Q: The target is a MutT/nudix family protein from Vibrio, with this sequence: MKHLSKAIVVQDGKVLVQETVKSSSGAKVIDFPLGRVSDNESATDAARKLIVESDSNNVQHAATFSGVNEKGGRTYYAIFKADAQVKLKLAQSDMPESTRWVAPKDLPLNDFYAEDIDFIKTHLPQYS

The starting nanobody, numbered sequentially along its chain, is: EVQLVESGGGLVQAGGSLRLSCVASGITVDDELLAWYRQPPGNERDWVATIDDDTTNYADSVKGRFTVSRDNAKNTLYLQMNSLEPEDTATYYCWDKLDKIWGQGTLVTVSS

This is the structural model for those sequences.
């Protein structure tokens, strides 16, 4: 059973996404920054650790949603709003993935994991 | 604390074989999203192979030559490398995507 958390970082009406490699095929896929939820750790805190910023007060948690995942647990979507002009980095500077900012209406839904599409359509527009 | 330790690298002649090991602690390799990456000298890290549950996937450049597997009893991920070529020369890294942990790497040098 695995509980996972994705950091949904919104700044200036855009959300931060990562291009990565799909484990099942090696194909490119679009995802959000992802981490494991450890025992005795909230899903929101697990997601917050994926974000590095110059000032810890510049990223505010707005909401967290979840759904059942294929690992017998839940995937959480923790939404953070970053103030304008804040420089953000992901904690993993060595990652082969690339990052970019995309307005929610422009997200290429066919390139996401299917399980993320409900979150993107149902919840994300309210926070962008 | 999660740690990944690679071993099994070395110098090998072209056409030869090596098996790399990645011993995990603090996690169970059984259900993790684990991968092998490699970094040729002076270049970026490139994806080599992934194992997710029982599903394995390979970069086109290594398909048919490399095989990833795991031994749950030893908590170890393996990369069997056959028909090695000089362009396979690189430092090989084990990667745990969910915990965001790299191993320290093991050097493979393939001489012509």
């Amino acid at each position: 059973m695995k509980h996972l958390s994705k950091a949904i970082v919104v700044q200036d009406g855009k959300v931060l996404v990562q291009e990565t490699v799909k484990s099942s095929s090696g194909a490119k896929v679009i995802d959000f920054p992802l981490g494991r939820v450890s025992d005795n750790e909230s899903a929101t805190d697990a997601a917050r650790k994926l974000i590095v910023e110059s000032d810890s007060n510049n990223v505010q948690h707005a909401a967290t949603f979840s759904g059942v995942n294929e690992k017998g647990g839940r995937t959480y979507y923790a939404i953070f709003k970053a103030d304008a002009q804040v420089k953000l980095k992901l904690a993993q500077s060595d990652m082969p993935e690339s990052t970019r900012w995309v307005a929610p209406k422009d997200l290429p839904l066919n390139d996401f994991y299917a399980e993320d599409i409900d979150f993107i359509k149902t919840h994300l527009p309210q926070y962008s | 604390e999660v740690q990944l330790v690679e071993s099994g690298g070395g110098l090998v002649q072209a056409g030869g074989s090596l098996r790399l090991s990645c011993v995990a602690s603090g996690i169970t390799v059984d259900d993790e999203l684990l991968a092998w990456y490699r970094q040729p000298p002076g270049n970026e890290r490139d994806w080599v192979a992934t194992i997710d549950d029982d599903t394995t996937n390979y970069a086109d450049s290594v398909k048919g030559r490399f095989t990833v597997s795991r031994d749950n009893a030893k908590n170890t991920l393996y990369l069997q490398m056959n028909s090695l070529e000089p362009e396979d020369t690189a430092t090989y890294y084990c990667w745990d995507k969910l915990d965001k942990i790299w191993g320290q790497g093991t050097l493979v040098t393939v001489s012509s």

A: The structures and binding effects discussed here are computed, so they are plausible estimates rather than measurements.

Q: What does D52I, in the binder's CDR2, do?

A: It is inferior by the score, and the starting design remains the parent. Neither version is placed reliably on the target, so no contacts explain the cost of trading an acid for a hydrophobic side chain.

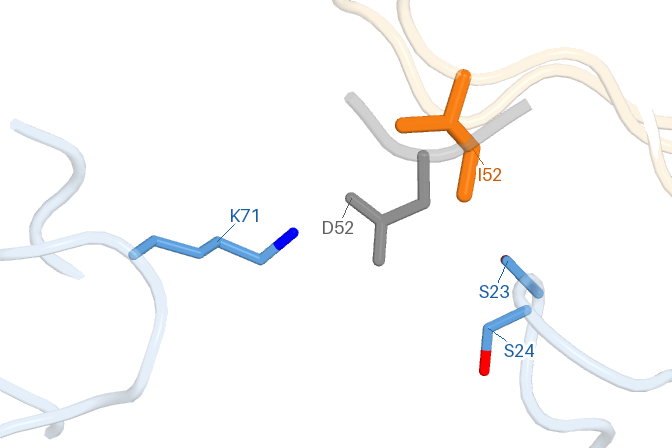
D52I with target S23, S24 and K71, showing the old side chain in gray, the new in orange and target residues in blue. These views use one predicted model apiece and draw its polar contacts as dashes; the text goes by what most predictions agree on, which may be fewer bonds.

Q: And L98R, in CDR3?

A: This substitution is predicted to destabilize the complex and is dropped. It adds a positive charge, but the binding mode is uncertain before and after, leaving the cause open.

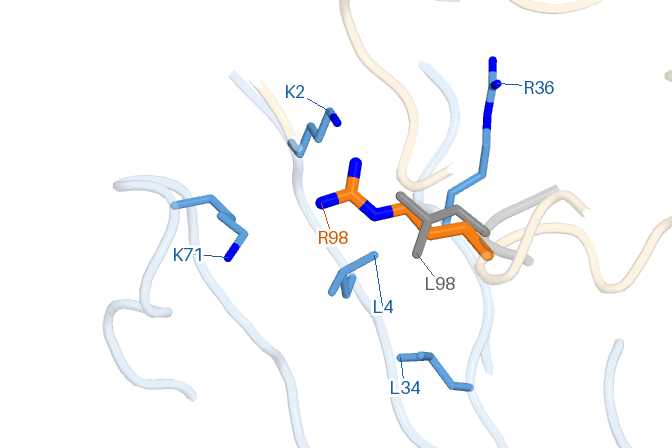
L98R with target K2, L4, L34, R36 and K71.

Q: How does L33D, in CDR1, fare?

A: It is superior by the score and becomes the parent. The binder now adopts a well-defined position, with its D33 hydrogen bonding to target S23. A carboxylate can accept a bond from serine where leucine's side chain cannot, which may help anchor the binder.

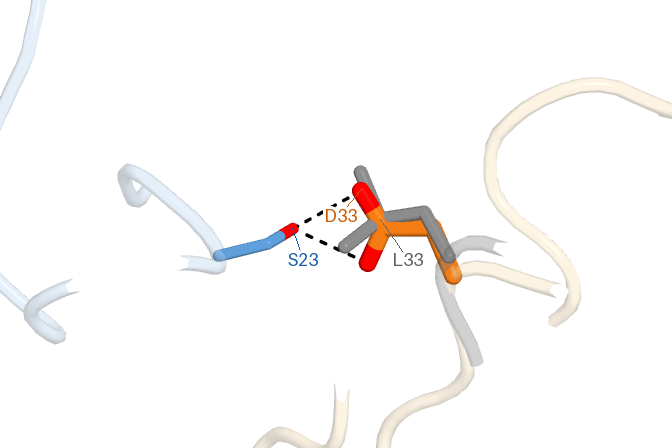
L33D with target S23.

Q: What about N57Q, in CDR2?

A: The score rates it inferior, so N57 stays. That asparagine hydrogen bonds to the backbone of target S23 and S24 and lies against S25 and G26. Glutamine leaves the placement uncertain, perhaps because its extra methylene carries the amide past those partners.

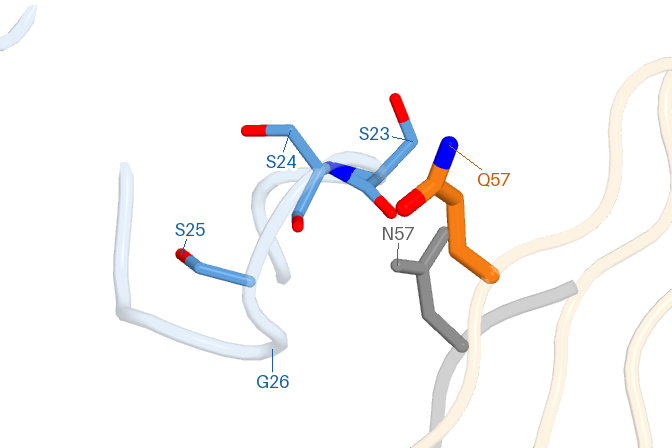
N57Q with target S23 through G26.

Q: What happens with D99N, in CDR3?

A: It is predicted to stabilize the complex greatly and is carried forward. Binder D99 forms a salt bridge with target R36, whereas N99 has no consistent partner. Elsewhere, though, binder Y37 gains a hydrogen bond and packing with target D94, and binder E44 meets target E97. Giving up the bridge may let the framework settle against the target.

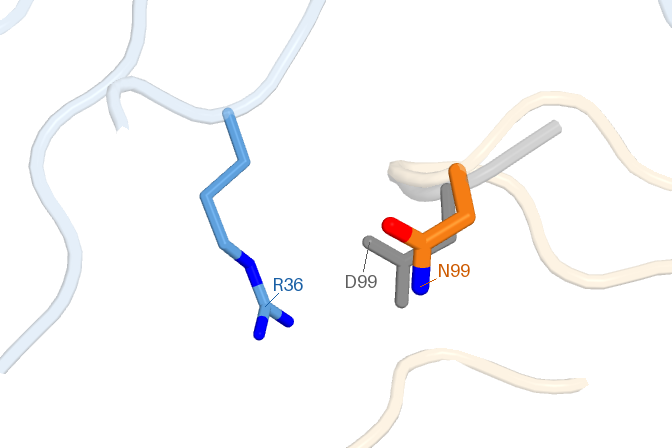
D99N with target R36.

Q: On this L33D/D99N parent, what does W95T do?

A: The variant is far inferior by the score and is discarded. W95, in the binder's CDR3, rests against target Q92, S93 and D94, and with threonine no dependable arrangement emerges. The small side chain probably cannot replace the broad indole surface along that loop.

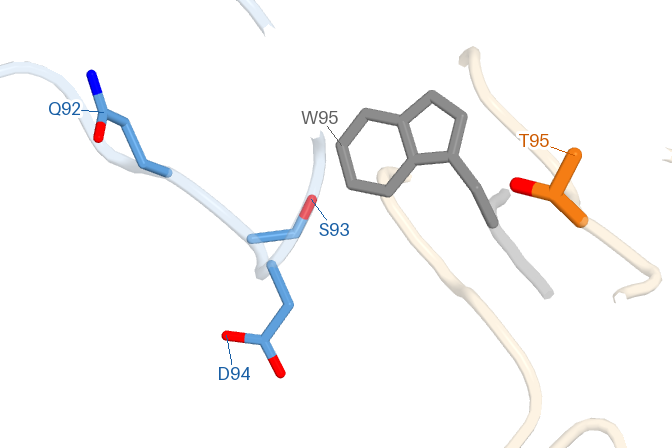
W95T with target Q92, S93 and D94.

Q: And L98F?

A: Strong destabilization is predicted, so leucine remains. It touches target K2, L4, L34 and R36, while phenylalanine loses K2. Binder W47 and N57 gain packing with target S25 and S24, respectively, but the framework contacts with target D94 and E97 disappear. The larger ring may change how this parent sits.

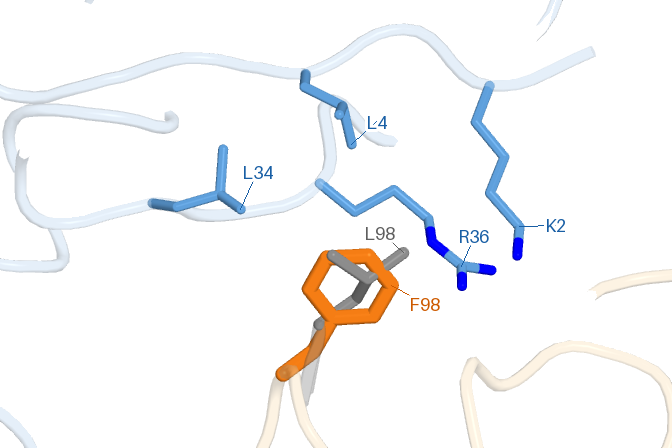
L98F with target K2, L4, L34 and R36.

Q: How about K97R, also in CDR3?

A: By the score it is much inferior, and the parent stands. Lysine lies against target T20 and hydrogen bonds to Y113 and the V21 backbone; arginine only grazes target L34 and D94. Binder Y37, E44 and T50 lose contacts too. Since the charge is conserved, the site seems to depend on lysine's compact tip.

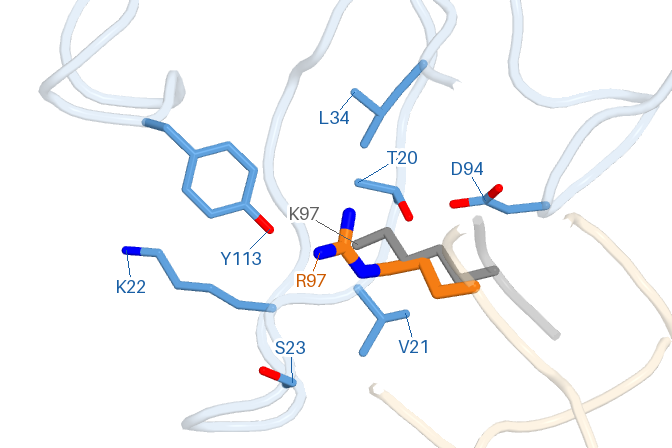
K97R with target T20, V21, L34, D94 and Y113.

Q: What does N57Q do now that D99N is present?

A: It is predicted to destabilize this complex severely and is again dropped. Asparagine's bonds to the backbone of target S23 and S24 give way to an unresolved binding mode, suggesting that length still matters here.

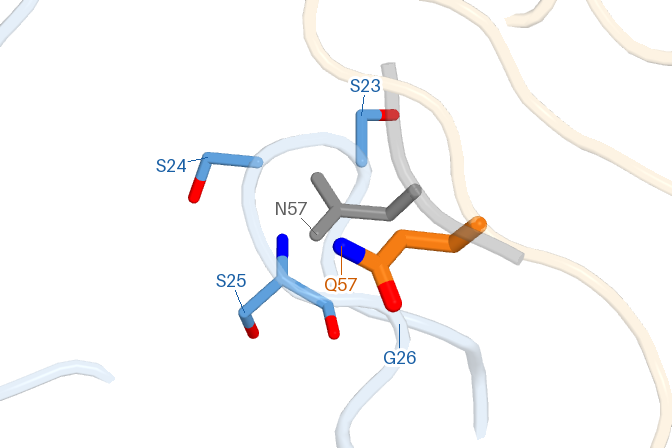
N57Q on the L33D/D99N parent, with target S23 through G26.

Q: What comes of K100T, in CDR3?

A: This step is superior by the score and gives a new parent. Lysine's hydrogen bond to the backbone of target L34 is lost, but the binder's backbone bond to target Q92 persists, and binder K97 gains a hydrogen bond to target T20. Threonine may let the loop seat K97 better.

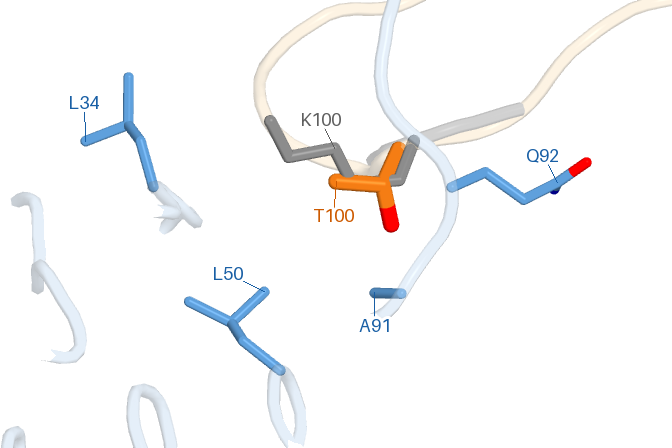
K100T with target L34, L50, A91 and Q92.

Q: With L33D/D99N/K100T as the parent, what about N57E?

A: The result is far inferior by the score and is not kept. The binder no longer docks in a clear way. Glutamate is longer than asparagine and its side chain cannot donate hydrogen bonds, so it probably matches the backbone of target S23 and S24 poorly.

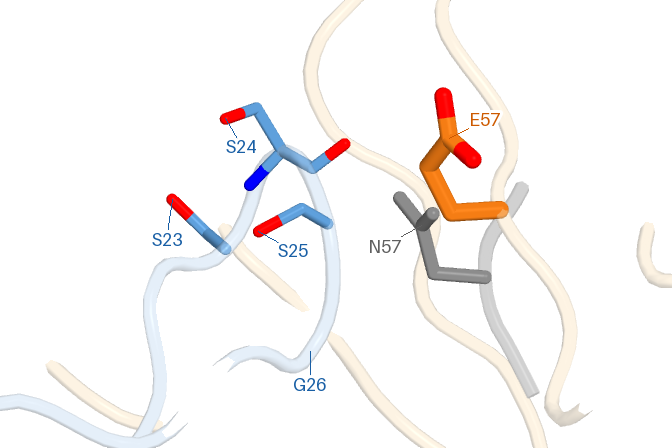
N57E with target S23 through G26.

Q: How does L98F fare on this parent?

A: The score is essentially unchanged, and leucine is retained. Both residues contact target K2, L4, L34 and R36 and make a main-chain hydrogen bond with R36; the variant adds contact between binder K97 and target L34. The two L98F steps differ only by K100T, so tolerance of the ring appears to depend on that neighbor.

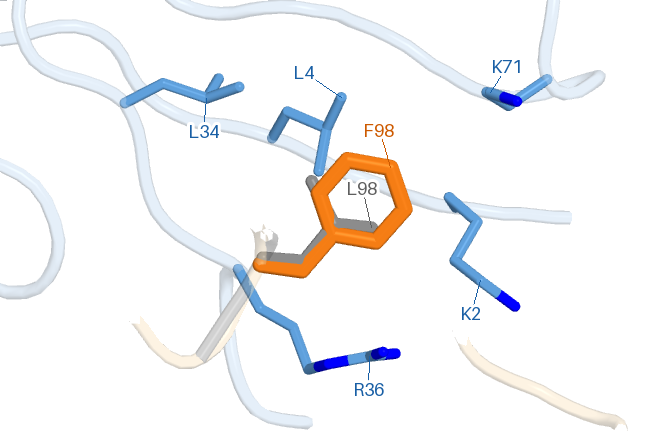
L98F on the T100 parent, with target K2, L4, L34, R36 and K71.

Q: And T100N?

A: A large destabilization is predicted, so threonine stays. The backbone bond to target Q92 goes, and asparagine merely brushes A91, Q92 and S93. Binder W95 also loses target Q92 and S93, and binder K97 its bond to target T20. Threonine's branched shape may hold CDR3 in a way asparagine cannot.

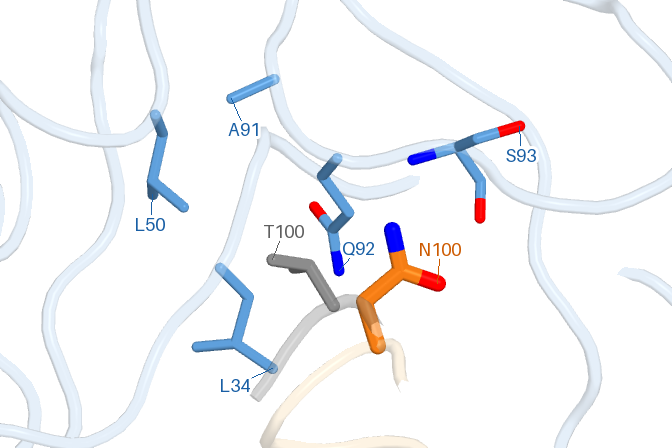
T100N with target L34, L50, A91, Q92 and S93.

Q: What does N57D do?

A: It proves far inferior by the score and is set aside. Asparagine's hold on the target's S23 to G26 stretch gives way to an uncertain placement. Aspartate is similar in size but charged, and lacks the amide donor. Together with glutamine and glutamate, it suggests that both short reach and a neutral amide matter.

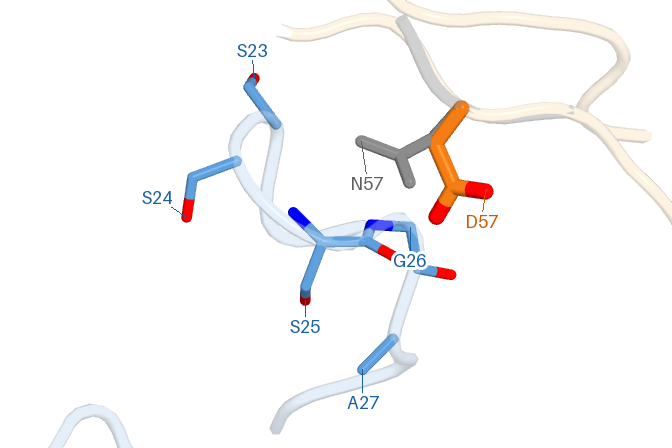
N57D overlaid on the parent's pose, with target S23 through A27.

Q: What about D52E?

A: This is predicted to destabilize the complex sharply, and D52 remains. Aspartate sits against target S23 and forms a salt bridge with K71. Glutamate keeps the bridge and hydrogen bonds to S23, but the binder shifts. Its D33 leaves target S23 for salt bridges with K2 and K71, its D53 pairs with target K2, and its Y37 loses target D94. The new bridges apparently do not make up for the displaced contacts.

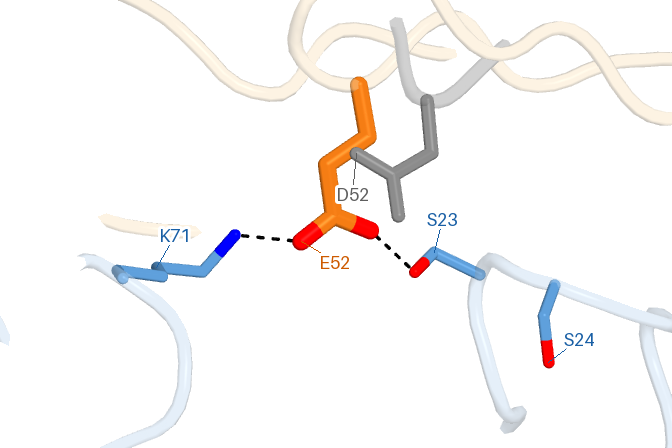
D52E with target S23, S24 and K71.

Q: And T50Q, in CDR2?

A: It is about level with the parent by the score and is not adopted. Glutamine keeps threonine's contact with target S23 and adds a hydrogen bond there, while binder N57 loses its bond to the backbone of target S24. The gain and loss may cancel.

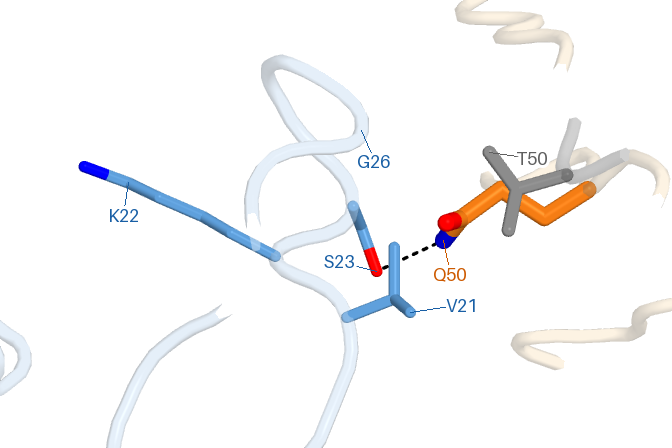
T50Q with target V21, K22, S23 and G26.

Q: Which design is best overall?

A: L33D/D99N/K100T, which is far superior to the start by the score and has a confidently predicted interface. Its sequence is: EVQLVESGGGLVQAGGSLRLSCVASGITVDDEDLAWYRQPPGNERDWVATIDDDTTNYADSVKGRFTVSRDNAKNTLYLQMNSLEPEDTATYYCWDKLNTIWGQGTLVTVSS

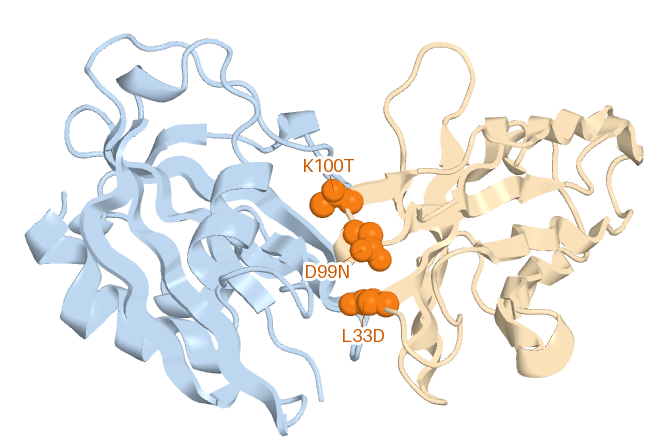
The final complex, with the target pale blue, the binder pale orange and the L33D/D99N/K100T side chains as orange spheres.

Q: What does this target want from a binder?

A: Around the target's S23 to G26 stretch, the predictions favor short polar side chains on the binder: D33 bonding to S23, N57 bonding to the backbone, and D52 also reaching target K71. Binder position 50 accepts threonine or glutamine.

In the binder's CDR3, they favor a broad aromatic W95 against target Q92 to D94, K97 bonding to target T20, V21 and Y113, and hydrophobic L98 against target L4 and L34. Neutral N99 and compact T100 seem to help largely through other residues, such as framework Y37 at target D94 and the binder's K97, respectively.

The predictions argue against lengthening binder D52 or N57, making position 57 acidic, shrinking W95, and putting arginine at 97 or asparagine at 100. Phenylalanine at 98 is tolerated in the T100 parent but brings no clear gain. An added salt bridge is no assurance of tighter predicted binding when it comes at the expense of contacts elsewhere.